# Designing a minibinder for a helical site on an Ead/Ea22-like protein

How does a small protein cover a surface where oily and charged side chains sit next to each other? Burying hydrocarbon generally helps, but taking water away from a charge carries a cost. A largely helical site on an Ead/Ea22-like family protein from Brassica poses this problem for a 68-residue minibinder.

Target sequence: MKRPMEDVYGADAVEGYNKGKMETTEHYRALLRLAKEQRQSESEWNDASSKVNSIAARMEFLDAIIKAEGKFDLVAELETLTAQHCEAEAELGAVKVIDPDWCKLHEKWMLDD

Starting binder: SSHFRRLAGNPEQRQILLDADVAVVEYLIRKGISMDEITRHIMEIVRDYGLDEVEPDVRRILRDARNN

In silico complex, binder last:
């Protein structure tokens, strides 16, 4: 028959141990959530940046061809890509990348007050 | 500013440049431009911008587009 921990140690001591363990676990989980959010924000920035770069490269291809060969009517597509590029830049500019001070957060975590 | 050299020089971003090449080639085909003209213009860009890192891949894209 197992005895409850409270019978071996005092009820106040068991409560204090469990509270300390919960606080440490919550700090660790908070850091993991922040790390996940930071990675998601970087992923969002990379996706928006890739879209801007893709449209810019397509524009640069067409512009080079237009300059080398004036016979093709490519200006309408270049105008379409120019508008899309502007929209993609605005989307990129709206992305907020999370930049934690991991060293300062670690120090705070270790200082226990 | 020139995006070609920046994208070609970064291994992680080269695929963005190659995907843009595919999209432009497909558009030019739809516009009715011959594969000989498309190839000439694209290879001139590769030469003029010094895109040696991606030249084999660009040639593969052009070959694949010609065969389809």
């Amino acid at each position: 028959m197992k005895r409850p921990m409270e019978d071996v140690y005092g009820a106040d001591a068991v409560e204090g141990y469990n509270k300390g363990k919960m606080e440490t676990t919550e700090h660790y989980r908070a850091l993991l959530r922040l790390a996940k959010e930071q990675r998601q924000s970087e992923s969002e920035w990379n996706d928006a940046s890739s879209k801007v770069n893709s449209i810019a490269a397509r524009m640069e291809f067409l512009d080079a061809i237009i300059k080398a060969e004036g016979k093709f009517d490519l200006v309408a597509e270049l105008e379409t890509l120019t508008a899309q590029h502007c929209e993609a830049e605005a989307e990129l500019g709206a992305v907020k990348v999370i930049d934690p001070d991991w060293c300062k957060l670690h120090e705070k975590w270790m200082l226990d007050d | 500013s020139s995006h070609f050299r920046r994208l070609a020089g970064n291994p992680e971003q080269r695929q963005i440049l190659l995907d843009a090449d595919v999209a432009v080639v497909e558009y030019l085909i739809r516009k009715g431009i011959s594969m000989d003209e498309i190839t000439r213009h694209i290879m001139e860009i590769v030469r003029d911008y010094g895109l040696d890192e991606v030249e084999p891949d660009v040639r593969r894209i052009l070959r694949d587009a010609r065969n389809n």

Structures and outcomes are computed rather than measured, so each statement about binding is a prediction from a modeled interface. Each round is compared with the reference, the best design so far. Below, residues numbered 50 or higher are the target's, and the rest are the binder's.

## F4L/D21L/A23E

Phe4 in binder helix 1 touches target Glu60 and Phe61, while Asp21 and Ala23 in helix 2 meet Phe61 and Arg58, respectively. What does F4L/D21L/A23E do?

Predicted binding is stronger, and this becomes the reference. All three positions keep their partners, Leu4 adds Ala57, and Tyr49 reaches Glu60. Replacing a carboxylate beside the Phe61 ring with hydrocarbon plausibly helps, though no change is isolated.

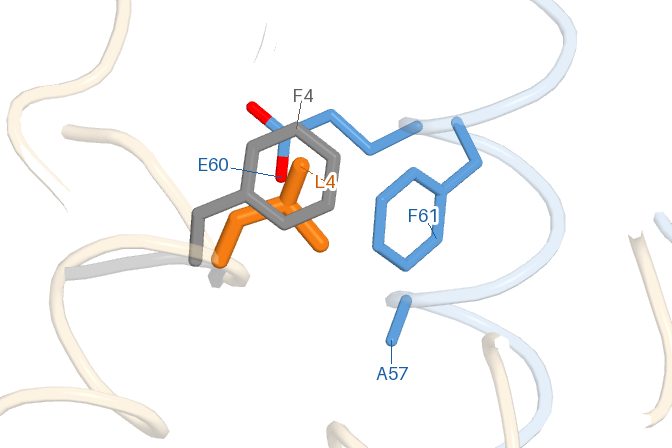
F4L, with the old side chain gray, the new one orange, and target Ala57, Glu60 and Phe61 blue. In every panel, a dashed line is a polar contact in that particular model; the discussion ignores those that don't recur across predictions.

## A20Y

Ala20 in helix 2 lies against Arg58. How does A20Y fare?

Computed binding goes down sharply. The model cannot place this binder reliably, perhaps because a large ring crowds closely spaced helices.

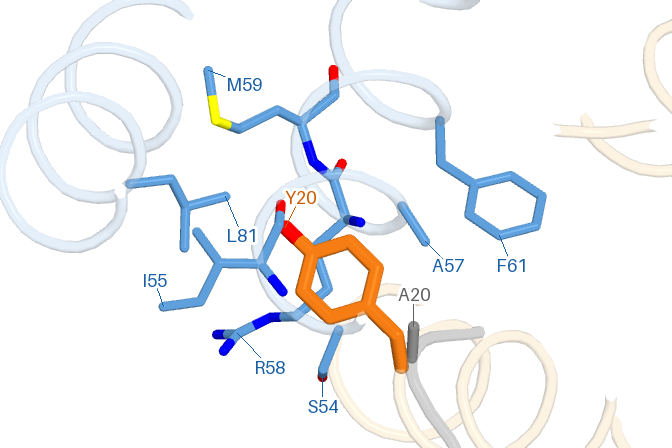
A20Y laid onto the reference pose, near target Ala57, Arg58 and Phe61.

## L4W

Leu4 touches Ala57, Glu60 and Phe61, with a backbone hydrogen bond to Glu60. What follows from L4W?

The variant is less likely to bind, by the model. Trp4 still meets Glu60 and Phe61, but positions 2 and 4 lose their hydrogen bonds to Glu60. The bulky indole may displace the start of helix 1.

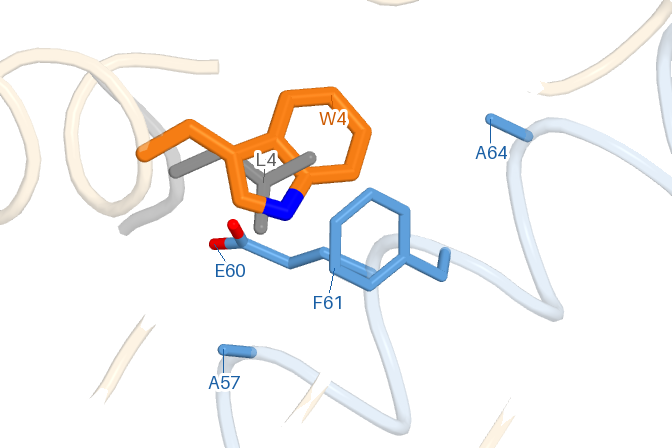
L4W beside target Ala57, Glu60, Phe61 and Ala64.

## L21M

Leu21 rests on Phe61. What happens with L21M?

Predicted binding is weaker. Met21 keeps that contact, but Lys31 loses its hydrogen bond to the Asp73 backbone. Flexible methionine may seat helix 2 less firmly than leucine.

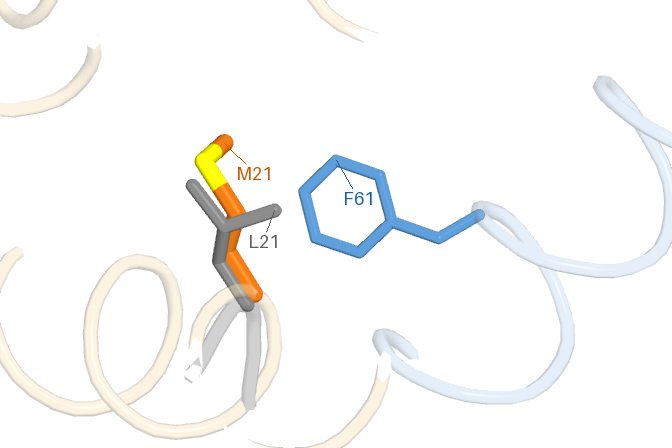
L21M beside target Phe61.

## H3N/L17I/E37W

His3 in helix 1 touches Ala56 and has a backbone hydrogen bond to Glu60. Leu17 in helix 2 meets Phe61, and Glu37 in helix 3 meets Phe72. What comes of H3N/L17I/E37W?

The combination is computed to be strongly unfavorable. No dependable pose emerges, and with all three helices altered, the cause cannot be assigned.

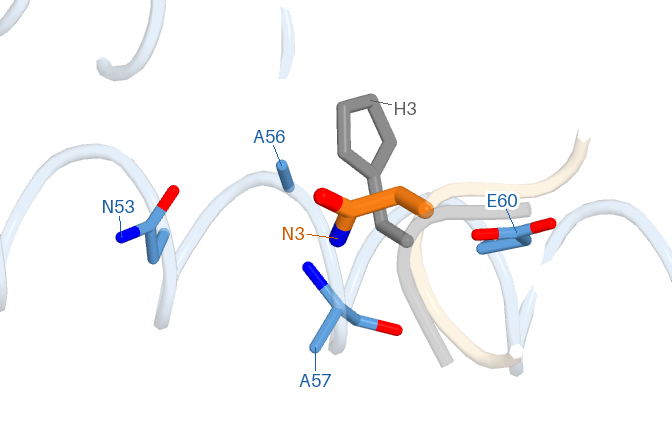
H3N near target Asn53, Ala56, Ala57 and Glu60.

## Y27L

Tyr27 in helix 2 contacts Leu62, Leu74 and Glu77. How does Y27L compare?

Computed binding goes up, and the change is carried forward. Leu27 retains Leu62 and Glu77, and Lys31 gains a salt bridge to Glu77, although His41 leaves Ile65. The smaller side chain may give the charged pair room to meet.

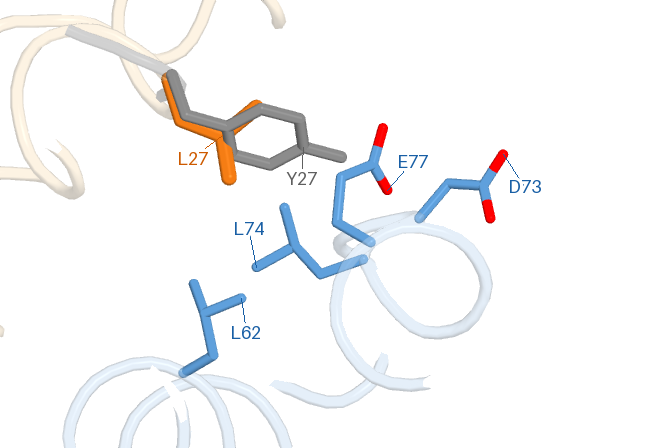
Y27L among target Leu62, Asp73, Leu74 and Glu77.

## H41R

His41 in helix 3 lies against Glu69 and Phe72 in the target's loop. What is the effect of H41R?

The model finds binding less likely. Arg41 forms a salt bridge with Glu69 but loses Phe72, while Glu37 touches Phe72 and sits near the like-charged Glu69. Repulsion and position 41's lost ring contact may outweigh the bridge.

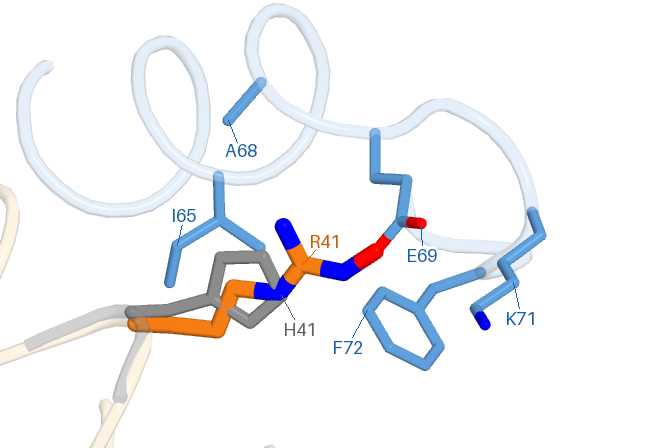
H41R near target Ile65, Glu69 and Phe72.

## S2Y

Ser2, just before helix 1, hydrogen-bonds to Glu60. What does S2Y bring?

Predicted binding is about the same, and the reference keeps serine. Tyr2 and Ser1 both make backbone hydrogen bonds to Glu60, which may explain why this side-chain swap matters little.

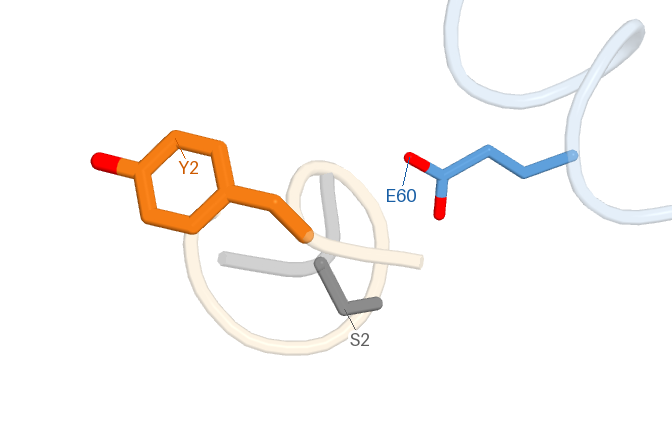
S2Y beside target Glu60.

## E37K

Glu37 only grazes Lys71 and Phe72. What happens when E37K reverses its charge?

Computed binding goes down. Lys37 pairs with Glu69, but Lys31 loses its bonds to Asp73 and Glu77, and His41 leaves Phe72. The new salt bridge seems to come at the expense of more useful contacts.

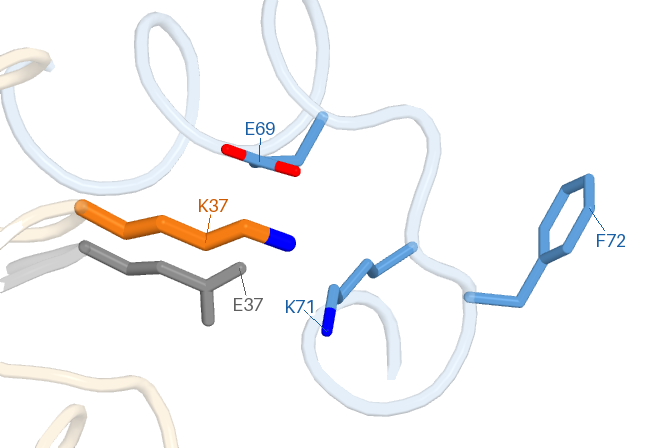
E37K near target Glu69, Lys71 and Phe72.

## H41Y

With His41 touching Glu69 and Phe72, how does H41Y perform?

It is computed to be unfavorable. Tyr41 reaches Ile65 and hydrogen-bonds to Glu69 but, like arginine, gives up Phe72. An added polar bond appears to be poor compensation.

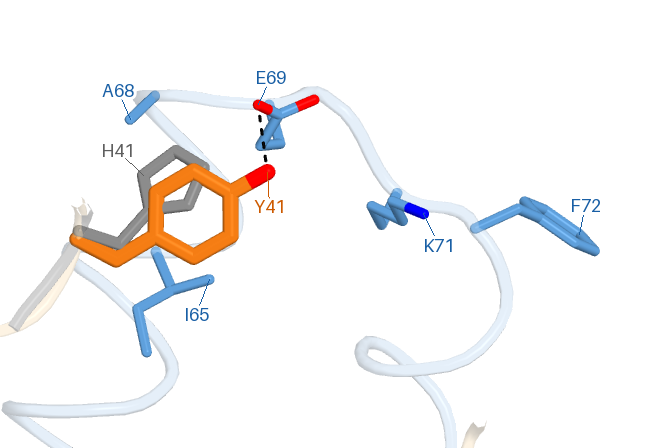
H41Y beside target Ile65, Glu69 and Phe72.

## L28Y

Leu28 in helix 2 sits against Ile65 and Leu74. Where does L28Y lead?

Predicted binding is far weaker, and the bound arrangement is uncertain. A rigid ring with a polar tip probably fits this aliphatic patch poorly.

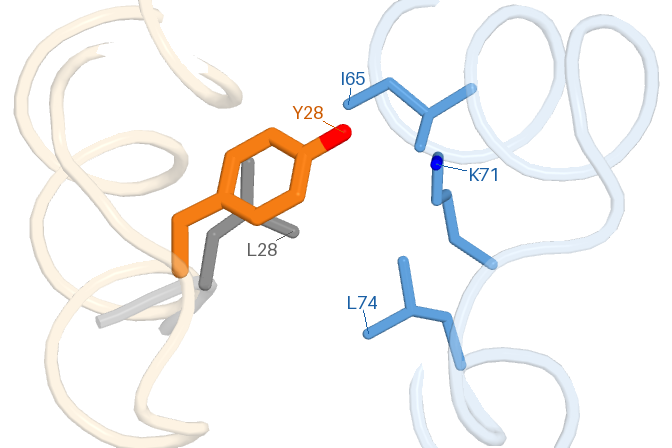
L28Y near target Ile65, Lys71 and Leu74.

## I16R/L28Y/Y49F

Ile16 in helix 2 covers Ser50, Asn53 and Ser54, Leu28 meets Ile65 and Leu74, and Tyr49 in helix 3 touches Glu60. What about I16R/L28Y/Y49F?

By the model, this variant is much less likely to bind and has no trustworthy pose. L28Y alone could account for that, so the other changes cannot be judged.

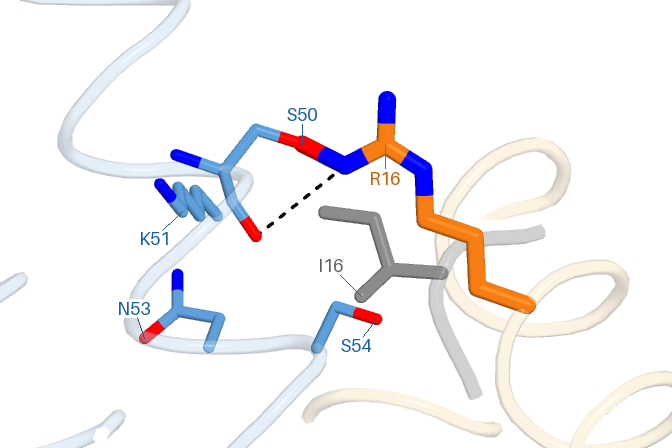
I16R near target Ser50, Lys51, Asn53 and Ser54.

## S2K/A20Y/L21F

Ser2 bonds to Glu60, Ala20 now touches Ala57, and Leu21 meets Phe61. What results from S2K/A20Y/L21F?

Computed binding falls steeply. Lys2 hardly reaches Glu60, both new rings contact Phe61, and Tyr20 also meets Arg58. Arg6 and Ile16 lose Asn53, and Ile16 also leaves Ser50. Added bulk may lever that end of the interface apart, and A20Y is a suspect given its result alone.

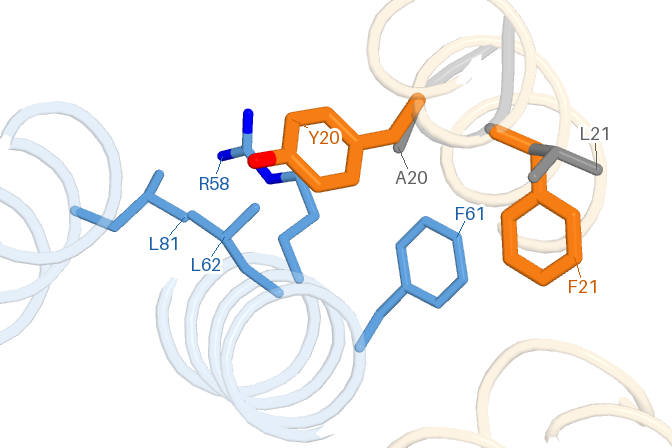
A20Y/L21F near target Arg58, Phe61 and Leu62, with the old binder laid onto the new pose.

## L4I

Leu4 contacts Ala57, Glu60 and Phe61. How does L4I, which moves the side chain's branch, turn out?

Predicted binding holds roughly level, and leucine stays. Ile4 loses Ala57 but keeps Phe61 and the backbone bond to Glu60, while Leu17 gains Phe61. Either aliphatic shape seems adequate.

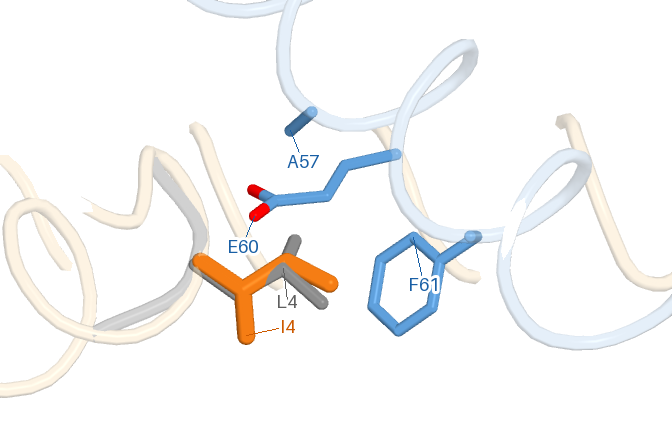
L4I beside target Ala57, Glu60 and Phe61.

## L7H/A20L/I33M

Leu7 in helix 1 touches Asn53, Ala20 meets Ala57, and Ile33 in a binder loop rests on Phe72. What does L7H/A20L/I33M yield?

The set is computed to be highly unfavorable, leaving no reliable placement to inspect. Crowding at position 20 is again plausible, but either accompanying change could contribute.

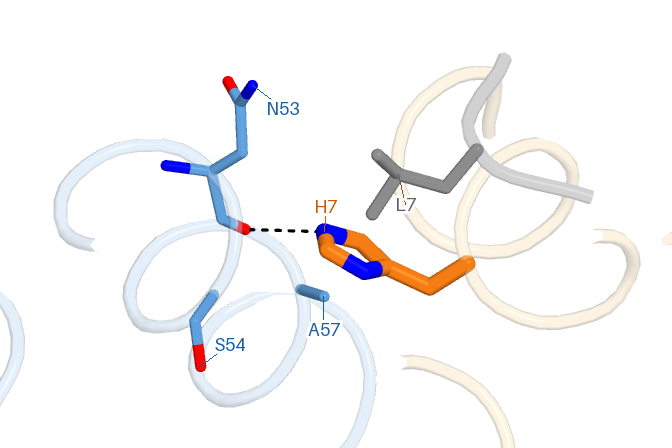
L7H near target Asn53, Ser54 and Ala57.

## H3V/L4F/E23P

His3 engages Ala56 and Glu60, Leu4 meets Ala57, Glu60 and Phe61, and Glu23 lies against Arg58. How does H3V/L4F/E23P compare?

Predicted binding weakens. Val3 adds Ala57 while Phe4 and Ala20 lose it, and Pro23 still touches Arg58. These modest shifts explain little. Proline may strain helix 2, though its effect is not isolated.

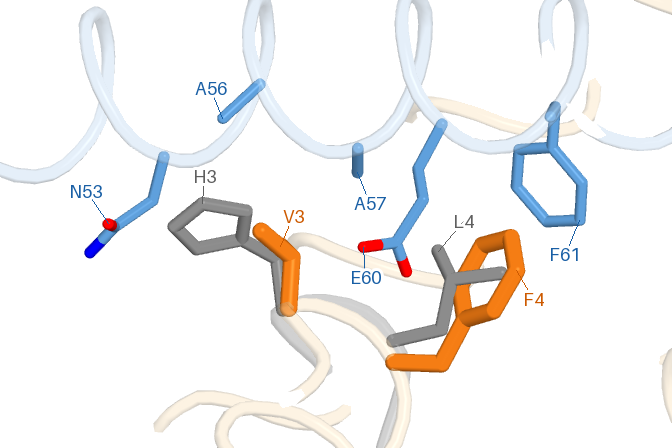
H3V/L4F beside target Ala56, Ala57, Glu60 and Phe61.

## H41L

His41 contacts Glu69 and Phe72 in the reference. What does H41L do?

The variant is more likely to bind, by the model, and becomes the reference. Leu41 keeps both partners and adds Ile65, while Arg40 forms a salt bridge with Glu69. Unlike arginine or tyrosine, leucine spans Ile65 and Phe72, which probably suits this hydrophobic corner.

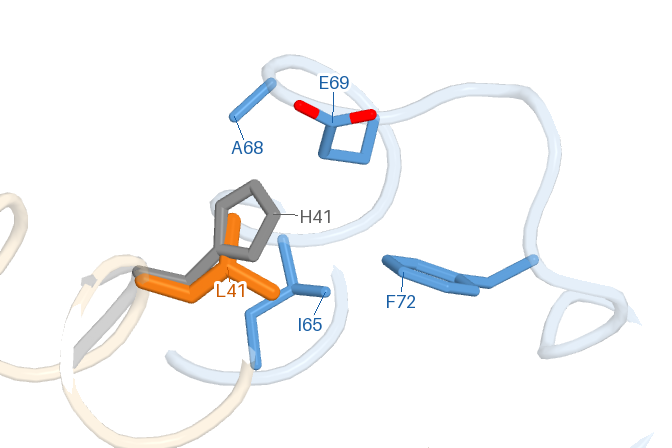
H41L among target Ile65, Ala68, Glu69 and Phe72.

## What does this target want from a binder?

The best design in the series carries F4L/D21L/A23E/Y27L/H41L. Its predicted binding is far stronger than the start's, and its interface is modeled with confidence.

Final binder: SSHLRRLAGNPEQRQILLDALVEVVELLIRKGISMDEITRLIMEIVRDYGLDEVEPDVRRILRDARNN

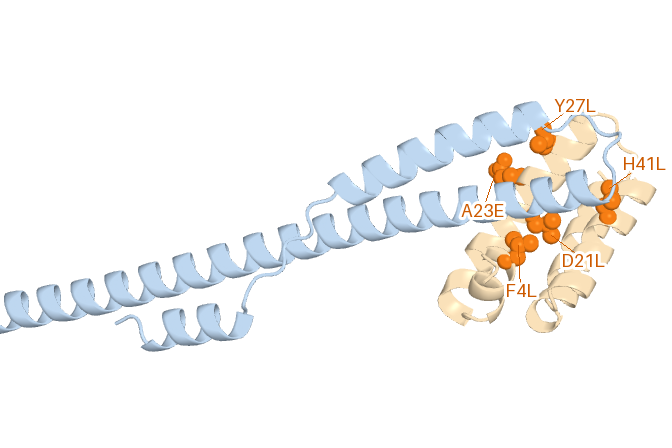
The final complex, with the target pale blue, the binder pale orange, and side chains that differ from the start as orange spheres.

The predictions favor medium-sized aliphatic side chains over the target's hydrophobic strip. Binder Leu4, Leu17, Leu21, Val24 and Ile45 surround target Phe61, with isoleucine also tolerated at position 4. Further along, Leu27 covers Leu62, Leu28 meets Ile65 and Leu74, and Ile33 and Leu41 hold Phe72.

Around that core, the favored design supplies polar partners: Ser2 and the nearby backbone for Glu60, Arg6 for Asn53, Lys31 for Asp73's backbone and Glu77, and Arg40 for Glu69.

The predictions also favor keeping position 20 small. They argue against tryptophan at 4, methionine at 21, tyrosine at 20, 27, 28 or 41, and new salt bridges that come at the cost of existing contacts with the target's loop.